The target was a muconolactone isomerase domain-containing protein from Actinomycetes.

Target sequence: MRTMLVIHMDTQKASRMIDNNEMAQFMQSALERLRPEAAYFGPHGGARTAFVVIDLEEPSQLPSITEPFFSQLGATIEMFPVMTADDVRTGLQQLASS

Starting antibody Fv, with each chain numbered sequentially: VH: QVQLVQSGAEVKKPGASVKVSCKASGYTFTDFPYHWVRQAPGQGLEWMGRIQAFLYTTKYAPRLQDRVTMTRDTSTSTVYMELSSLRSEDTAVYYCARLGVFLPGKDYWGQGTTVTVSS VL: DVVMTQSPLSLPVTLGQPASISCKSSQSYYSELRGDGLNWFQQRPGQSPRRLIYEASKRDSGVPDRFSGSGSGTDFTLKISRVEAEDVGVYYCMQERKNTDTFGQGTRLEIK

This is the structural model for those sequences.
């Protein structure tokens, strides 16, 4: 299932990783592990934030996906399903035929 | 030092199965996807599939999806490829490879495993 | 299924001269994160393959700068600015897509 992760980084922990030149490696390793469909980065709600779209195949994947962000970045993570424009079109067609 | 070491050559009869191992060392095993690529004698490379050890997710080439299974064992840093219902056209050298993109650096390939399918 | 078509299939080249290899995909592919997903590999005689280029134009670590990749959409090119004796081998394009990856059939580079 296509799922949006919104990863809000703790300011102090993220600043420490940047000061130690660790952030680039951390994020590159995360992208290799997750192989997301899309990733965007920017300030949101007063915190450094990553917006990452993944294919969540099983709920049991969640501890592995989220733990590095919790433990190393002190992150707060929101997650919710998302649709492409094609998914919306298909869903509206199905709704109209029910 | 980064290494991928594969299991030894195999001779199989048609209809049998083969399971090739690929042991990773010198880096964090779960940070990368692992690809399996085969090459029949005198032929080009064929992508068979990949496994992401971290998420335990697999993607297979459509031609092989009914016969191929890729697994991993994180305790031994090893990925496996199993091909069932072997045919003579499955005779090939089988490679495992780590092909990272977001962690820049060179790719790593196993030495290859020759699988011969003959009656 | 996606087909990757290379041309030429055989490429005899004089030492020190440039070489150019084409790769065409049957469907375009683009990822915001990984671009066209287009890779180039070299396989020297009797050896495992080696990646030269990823994301159509980025050289992998340790790859000489005489190798360059270009292209987008469905059309991609590998160029060697000056062919050396060690460049003999077979060159493959490969496109990484969401669910499958696909190799081209290969281009054999030989010294005239």
């Amino acid at each position: 299932m296509r799922t949006m992760l919104v990863i809000h980084m703790d300011t102090q922990k993220a600043s420490r990783m940047i000061d130690n030149n660790e952030m680039a490696q951390f994020m590159q390793s995360a992208l290799e592990r997750l192989r997301p469909e899309a990733a965007y980065f920017g300030p949101h709600g007063g915190a450094r934030t990553a917006f990452v779209v993944i294919d969540l195949e099983e709920p049991s994947q969640l501890p592995s996906i989220t733990e590095p962000f919790f433990s190393q970045l002190g992150a707060t993570i929101e997650m919710f399903p998302v649709m492409t424009a094609d998914d919306v079109r298909t869903g509206l067609q199905q709704l109209a035929s029910s | 030092q980064v290494q991928l070491v594969q299991s030894g050559a195999e001779v199989k009869k048609p209809g049998a199965s083969v399971k090739v191992s690929c042991k990773a060392s010198g880096y964090t095993f779960t940070d990368f996807p692992y690809h399996w690529v085969r090459q029949a004698p005198g032929q080009g490379l064929e992508w068979m599939g990949r496994i992401q050890a971290f998420l335990y997710t697999t993607k297979y080439a459509p031609r092989l999806q009914d016969r191929v299974t890729m697994t991993r064992d994180t305790s031994t840093s090893t990925v496996y490829m199993e091909l069932s219902s072997l045919r003579s056209e499955d005779t090939a050298v089988y490679y495992c490879a780590r092909l990272g993109v977001f962690l820049p650096g060179k790719d790593y390939w196993g030495q290859g495993t020759t699988v011969t399918v003959s009656s | 299924d996606v087909v990757m078509t290379q041309s030429p299939l055989s490429l005899p080249v004089t030492l020190g001269q440039p070489a150019s290899i084409s790769c065409k995909s049957s469907q375009s592919y683009y990822s915001e994160l990984r671009g066209d997903g287009l890779n180039w590999f070299q396989q020297r005689p009797g050896q495992s393959p080696r990646r030269l280029i990823y994301e159509a134009s980025k050289r992998d670590s340790g790859v000489p700068d005489r190798f360059s990749g270009s292209g987008s959409g469905t059309d991609f090119t590998l160029k060697i600015s000056r062919v050396e004796a060690e460049d003999v081998g077979v060159y493959y394009c490969m496109q990484e897509r969401k669910n499958t990856d696909t190799f081209g059939q290969g281009t054999r580079l030989e010294i005239k």

All structures and binding changes here are computational predictions, not laboratory observations.

The first variant was heavy F54Y/light G37L. Heavy Phe54, in CDR-H2, lay against target Arg33, Ser64 and Ile65, while light Gly37, in CDR-L1, had no lasting contact. With the pair introduced, predicted affinity rose, and this became the reference, the design to beat and build on. Heavy Tyr54 gave up target Ile65 but hydrogen-bonded to the Ser64 backbone, and light Leu37 stayed off the target. A polar group may suit heavy position 54, though neither substitution was tested alone.

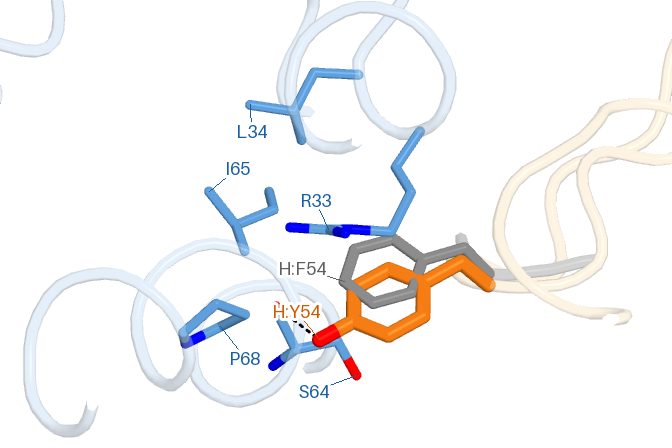
Heavy F54Y near target Arg33, Ser64 and Ile65, with the old side chain gray, the new one orange and target residues blue. Only one of the repeated predictions is pictured each time, with dashes for its possible hydrogen bonds; the discussion ignores those that don't recur across predictions.

Next came heavy L55D/F102G. Heavy Leu55 touched target Leu34 and Ile65, and heavy Phe102, in CDR-H3, rested on target Gln28, Leu31, Glu32 and Arg35. Judged against the reference, the pair conferred greatly diminished predicted binding. No reliable pose emerged. Putting a charge against nonpolar residues and deleting a ring could each have been costly.

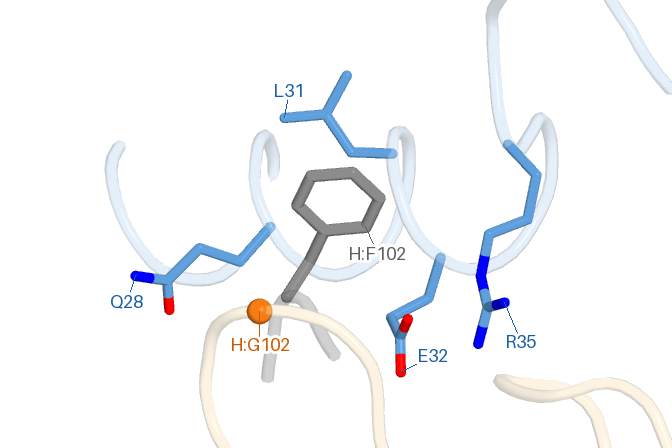
Heavy F102G overlaid on the reference pose, with target Gln28, Leu31, Glu32 and Arg35.

Light L33M changed a CDR-L1 leucine that sat on target Pro36 and Ala39. Basically, it pushed modelled binding nowhere, so leucine stayed. Methionine kept both contacts, reached target Leu31 and Ala38, and made a backbone hydrogen bond with Glu37. One flexible, nonpolar side chain apparently served as well as the other.

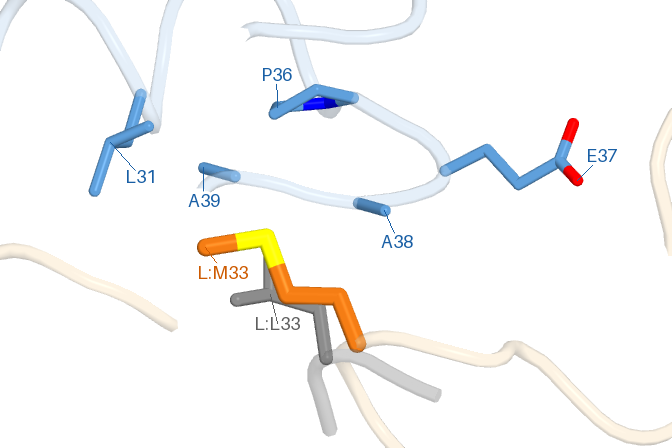
Light L33M beside target Leu31 and Pro36 through Ala39.

Light L33G removed that same side chain from target Pro36 and Ala39. This form was predicted to perform worse than the reference. Glycine made a backbone hydrogen bond with target Glu37, which probably could not replace the lost nonpolar packing.

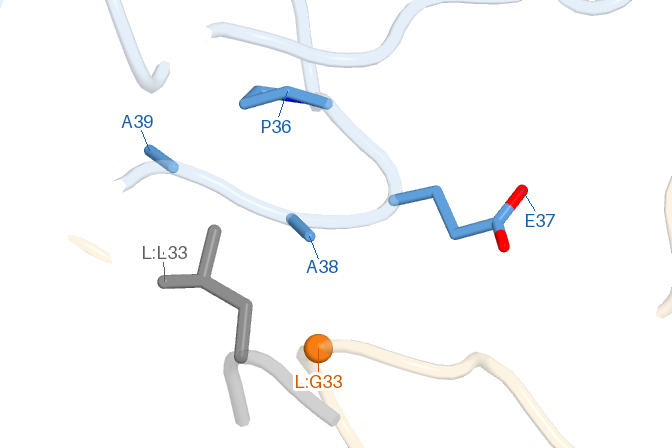
Light L33G beside target Pro36 through Ala39.

Heavy F102L/light K98Y altered the ring lying across target Leu31 and Arg35, along with a CDR-L3 lysine that formed a salt bridge with target Asp55 near Arg2. A note on this pair: computed binding went down sharply. The variant could not be placed with confidence, so losing the ring and the salt bridge was only a plausible explanation.

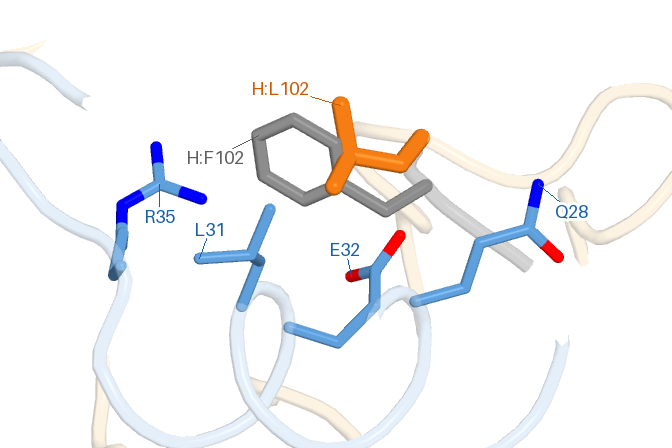
Heavy F102L with target Gln28, Leu31, Glu32 and Arg35.

In heavy D31Q/Q52E, the outgoing CDR-H1 aspartate had a salt bridge with target Arg33, and the CDR-H2 glutamine hydrogen-bonded to the backbone of target Glu32 and Arg33. With both substitutions in, predicted affinity fell steeply. Again there was no trustworthy pose. Glutamate cannot donate hydrogen bonds to backbone carbonyls as glutamine can, which may have mattered alongside the loss of the aspartate's charge.

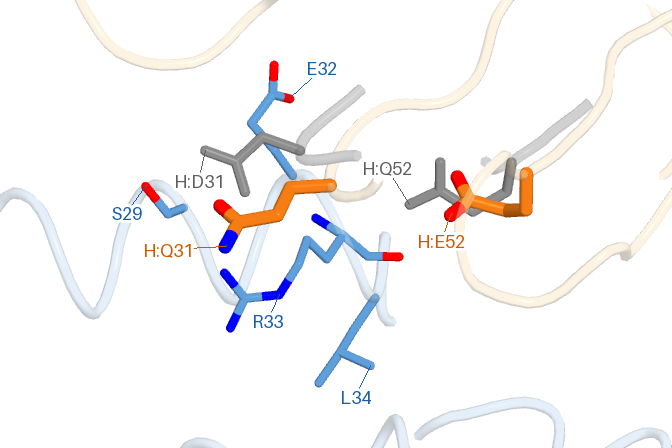
Heavy D31Q/Q52E overlaid on the reference pose, with target Ser29, Glu32, Arg33 and Leu34.

Heavy L55I/L99I swapped two leucines for their isomer. Heavy Leu55 contacted target Leu34 and Ile65, and the backbone of heavy Leu99, in CDR-H3, hydrogen-bonded to target Arg35. Relative to the reference, the swaps conferred weaker modelled binding. Heavy Ile55 added target Arg33 and Gln61, but heavy Ile99 lost its hold, and heavy Pro33 and Val101 came away from target Arg35. Branching nearer the backbone may have shifted the loops.

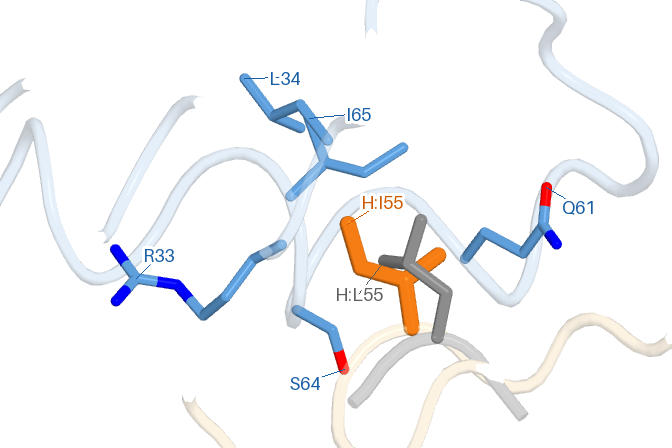
Heavy L55I among target Arg33, Leu34, Gln61 and Ile65.

Heavy D31Q/Y54Q replaced the aspartate paired with target Arg33 and the tyrosine touching target Arg33 and Ser64. In essence, this moved predicted binding neither way, and the reference stood. Heavy Gln31 hydrogen-bonded to target Ser29 and, backbone to backbone, to Arg33, while heavy Gln54 only leaned on target Ser64. New hydrogen bonds from heavy Leu55 and Thr57 to target Gln61 may have helped offset the losses.

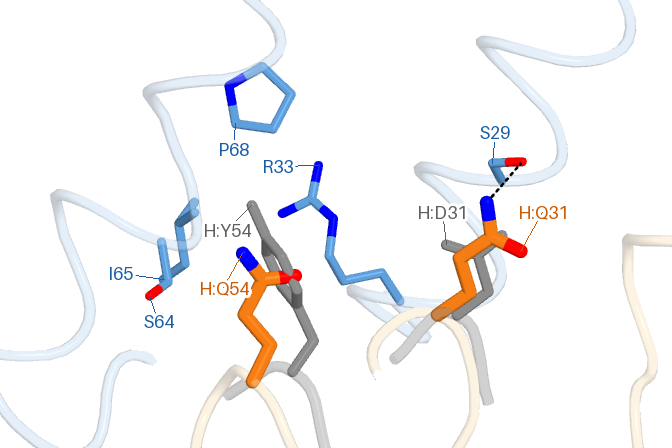
Heavy D31Q/Y54Q with target Ser29, Arg33 and Ser64.

Heavy Y54H put a different ring where tyrosine met target Arg33 and Ser64. The histidine form performed on a par with the reference in the prediction and was not kept. It reproduced both the packing and the hydrogen bond to the target Ser64 backbone, suggesting that a smaller polar ring could do the same job.

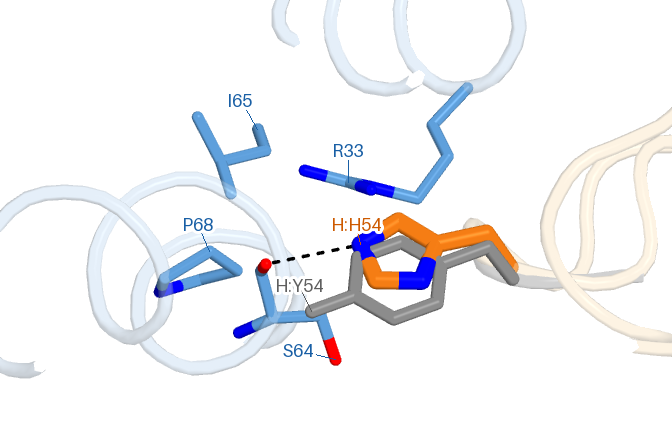
Heavy Y54H near target Arg33, Ser64, Ile65 and Pro68.

Light L33Y/R34N changed the leucine on target Pro36 and Ala39 and an arginine close to the similarly charged target Arg35. For this pair, expected binding went down. Light Tyr33 sat on target Ala38 and Ala39, light Asn34 only grazed target Pro36, and light Glu96 gained a salt bridge with target Arg35. Easing the repulsion was evidently not enough, perhaps because the bulky ring fitted poorly or the arginine had been useful.

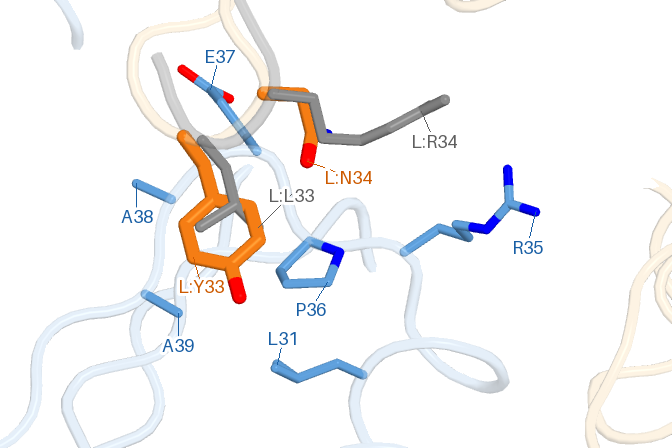
Light L33Y/R34N beside target Leu31 and Arg35 through Ala39.

Light L33N offered target Pro36 and Ala39 a polar side chain of roughly leucine's size. With it introduced, computed affinity fell. Asparagine hydrogen-bonded to the backbone of target Pro36 and Glu37 and touched Ala38, but lost leucine's packing. Together with the glycine and methionine results, this suggested that the patch favored nonpolar contact over added hydrogen bonds.

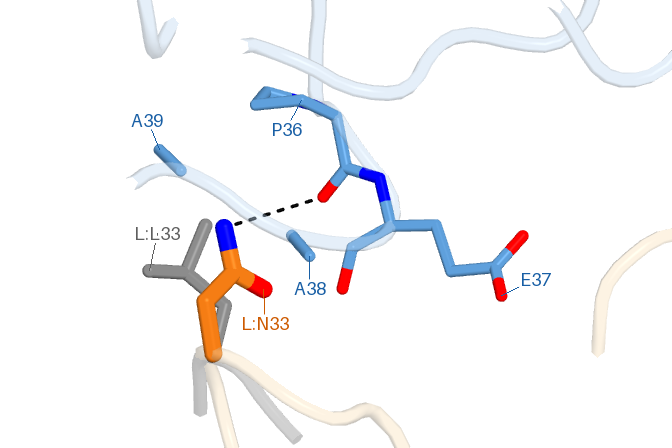
Light L33N with target Pro36, Glu37, Ala38 and Ala39.

Heavy F102L was then tried alone, replacing the ring on target Gln28, Leu31, Glu32 and Arg35. Compared with the reference, it conferred diminished predicted binding. Leucine held target Leu31 and Glu32, including the backbone hydrogen bond, but missed Gln28 and Arg35, so the ring's breadth probably mattered. The steeper drop when light K98Y accompanied it suggested that the lysine contributed too.

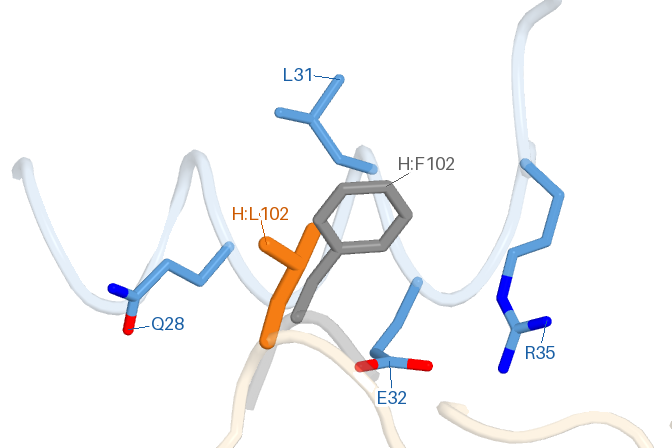
Heavy F102L against target Gln28, Leu31, Glu32 and Arg35.

Light S31T added a methyl group to a CDR-L1 serine that just brushed target Glu37. Put simply, it pushed modelled binding upward, and the variant became the reference. Threonine settled against target Glu37, light Glu32 gained a backbone hydrogen bond with that residue, and light Leu33 reached target Ala38. The extra bulk may have seated the loop better along this target strand.

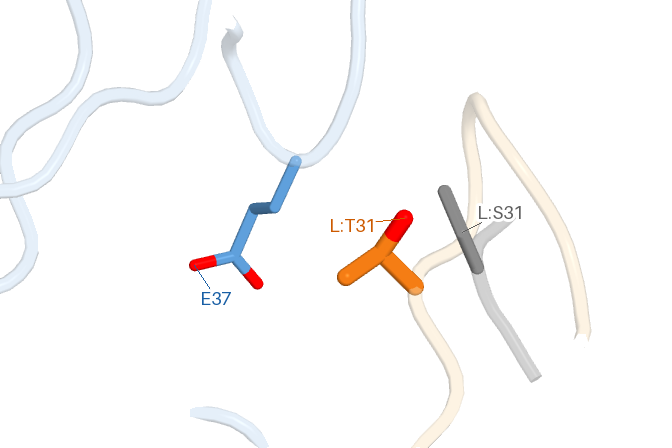
Light S31T next to target Glu37.

Heavy Q52N/P104D followed. In the new reference, heavy Gln52 made only faint contact with target Arg33, and heavy Pro104, in CDR-H3, had no consistent partner. This form was predicted to perform better than the reference and replaced it. Heavy Asn52 hydrogen-bonded to the target Arg33 backbone, while heavy Asp104 hardly reached target Glu32. The shorter amide may have been better placed, or removing proline may have relaxed the loop, but the two effects could not be separated.

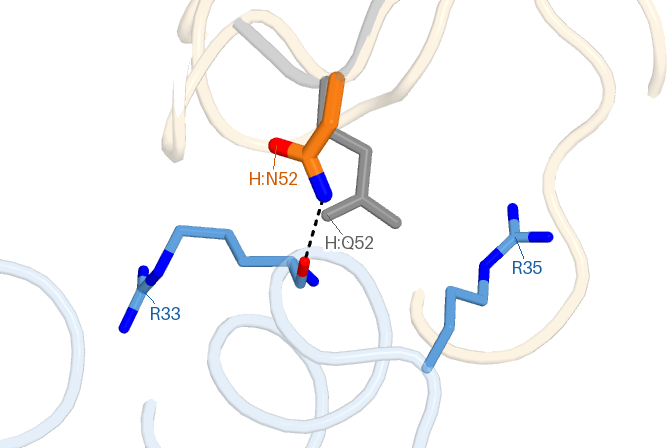
Heavy Q52N with target Arg33 and Arg35.

Heavy D31E/F102L lengthened the aspartate, now bonded to target Ser29 and Arg33, and replaced the ring on target Leu31, Glu32 and Arg35. A note on this combination: predicted binding went down. Heavy Glu31 kept the hydrogen bond to target Ser29 but lost the salt bridge, and heavy Leu102 again missed target Arg35. Since heavy F102L had been unfavorable alone, the glutamate's share was unclear.

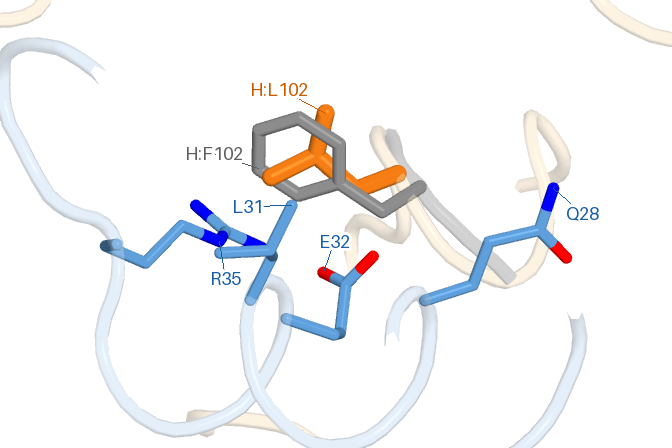
Heavy F102L beside target Gln28, Leu31, Glu32 and Arg35.

Light R34K exchanged one positive side chain for another next to target Arg35. With lysine introduced, predicted affinity fell a long way, and arginine was retained. The like charges remained close, and heavy Val101 lost its contact with target Arg35. Those small differences did not explain so large a drop.

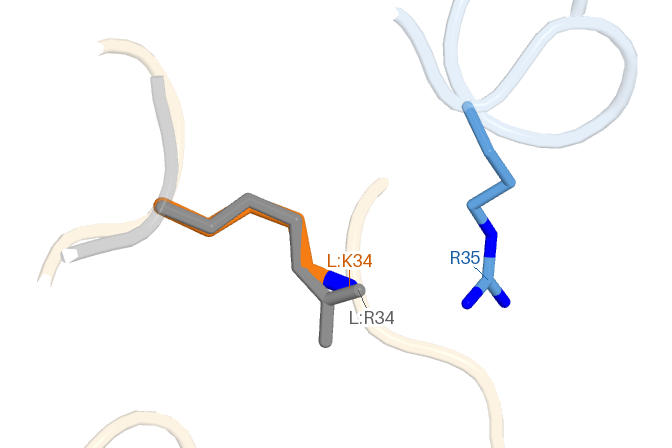
Light R34K next to target Arg35.

The best design overall carried heavy Q52N/F54Y/P104D and light S31T/G37L. It was predicted to bind far better than the start, with a confidently modelled interface.

Its sequence: VH: QVQLVQSGAEVKKPGASVKVSCKASGYTFTDFPYHWVRQAPGQGLEWMGRINAYLYTTKYAPRLQDRVTMTRDTSTSTVYMELSSLRSEDTAVYYCARLGVFLDGKDYWGQGTTVTVSS VL: DVVMTQSPLSLPVTLGQPASISCKSSQSYYTELRGDLLNWFQQRPGQSPRRLIYEASKRDSGVPDRFSGSGSGTDFTLKISRVEAEDVGVYYCMQERKNTDTFGQGTRLEIK

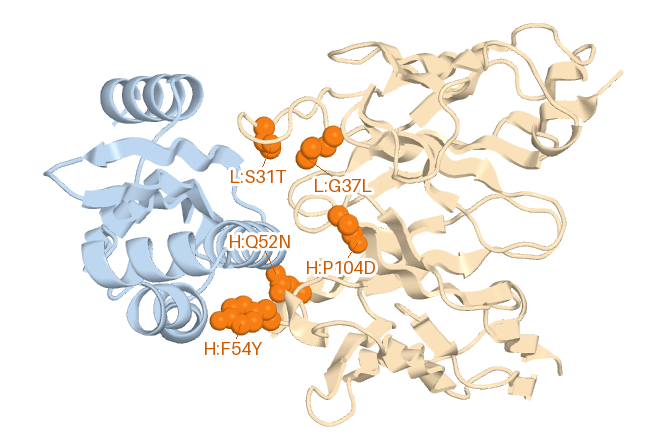
The whole final complex, with the target pale blue, the binder pale orange and side chains that differ from the start as orange spheres.

Taken together, the predictions favored a binder gripping the target from Gln28 through Tyr40. In CDR-H3, that meant a broad aromatic ring at heavy 102, with the backbone of heavy 101 to 103 hydrogen-bonding to target Glu32. They favored a neutral amide at heavy 52 facing the target Arg33 backbone, and a polar residue such as tyrosine or histidine at heavy 54. Heavy Asp31 paired with target Arg33, although glutamine was tolerated there in one combination. On the light chain, the preferences were threonine at 31, leucine or methionine at 33, and arginine at 34 despite the nearby positive charge. The best design also kept salt bridges from light Lys98 to target Asp55 and from heavy Lys59 to target Glu57.

The predictions argued against shrinking heavy Phe102, putting glycine or asparagine at light 33, or using lysine at light 34. Acids at heavy 52 or 55, isoleucines at heavy 55 and 99, and tyrosine at light 33 or 98 also looked worth avoiding, though each was tested only as part of a pair.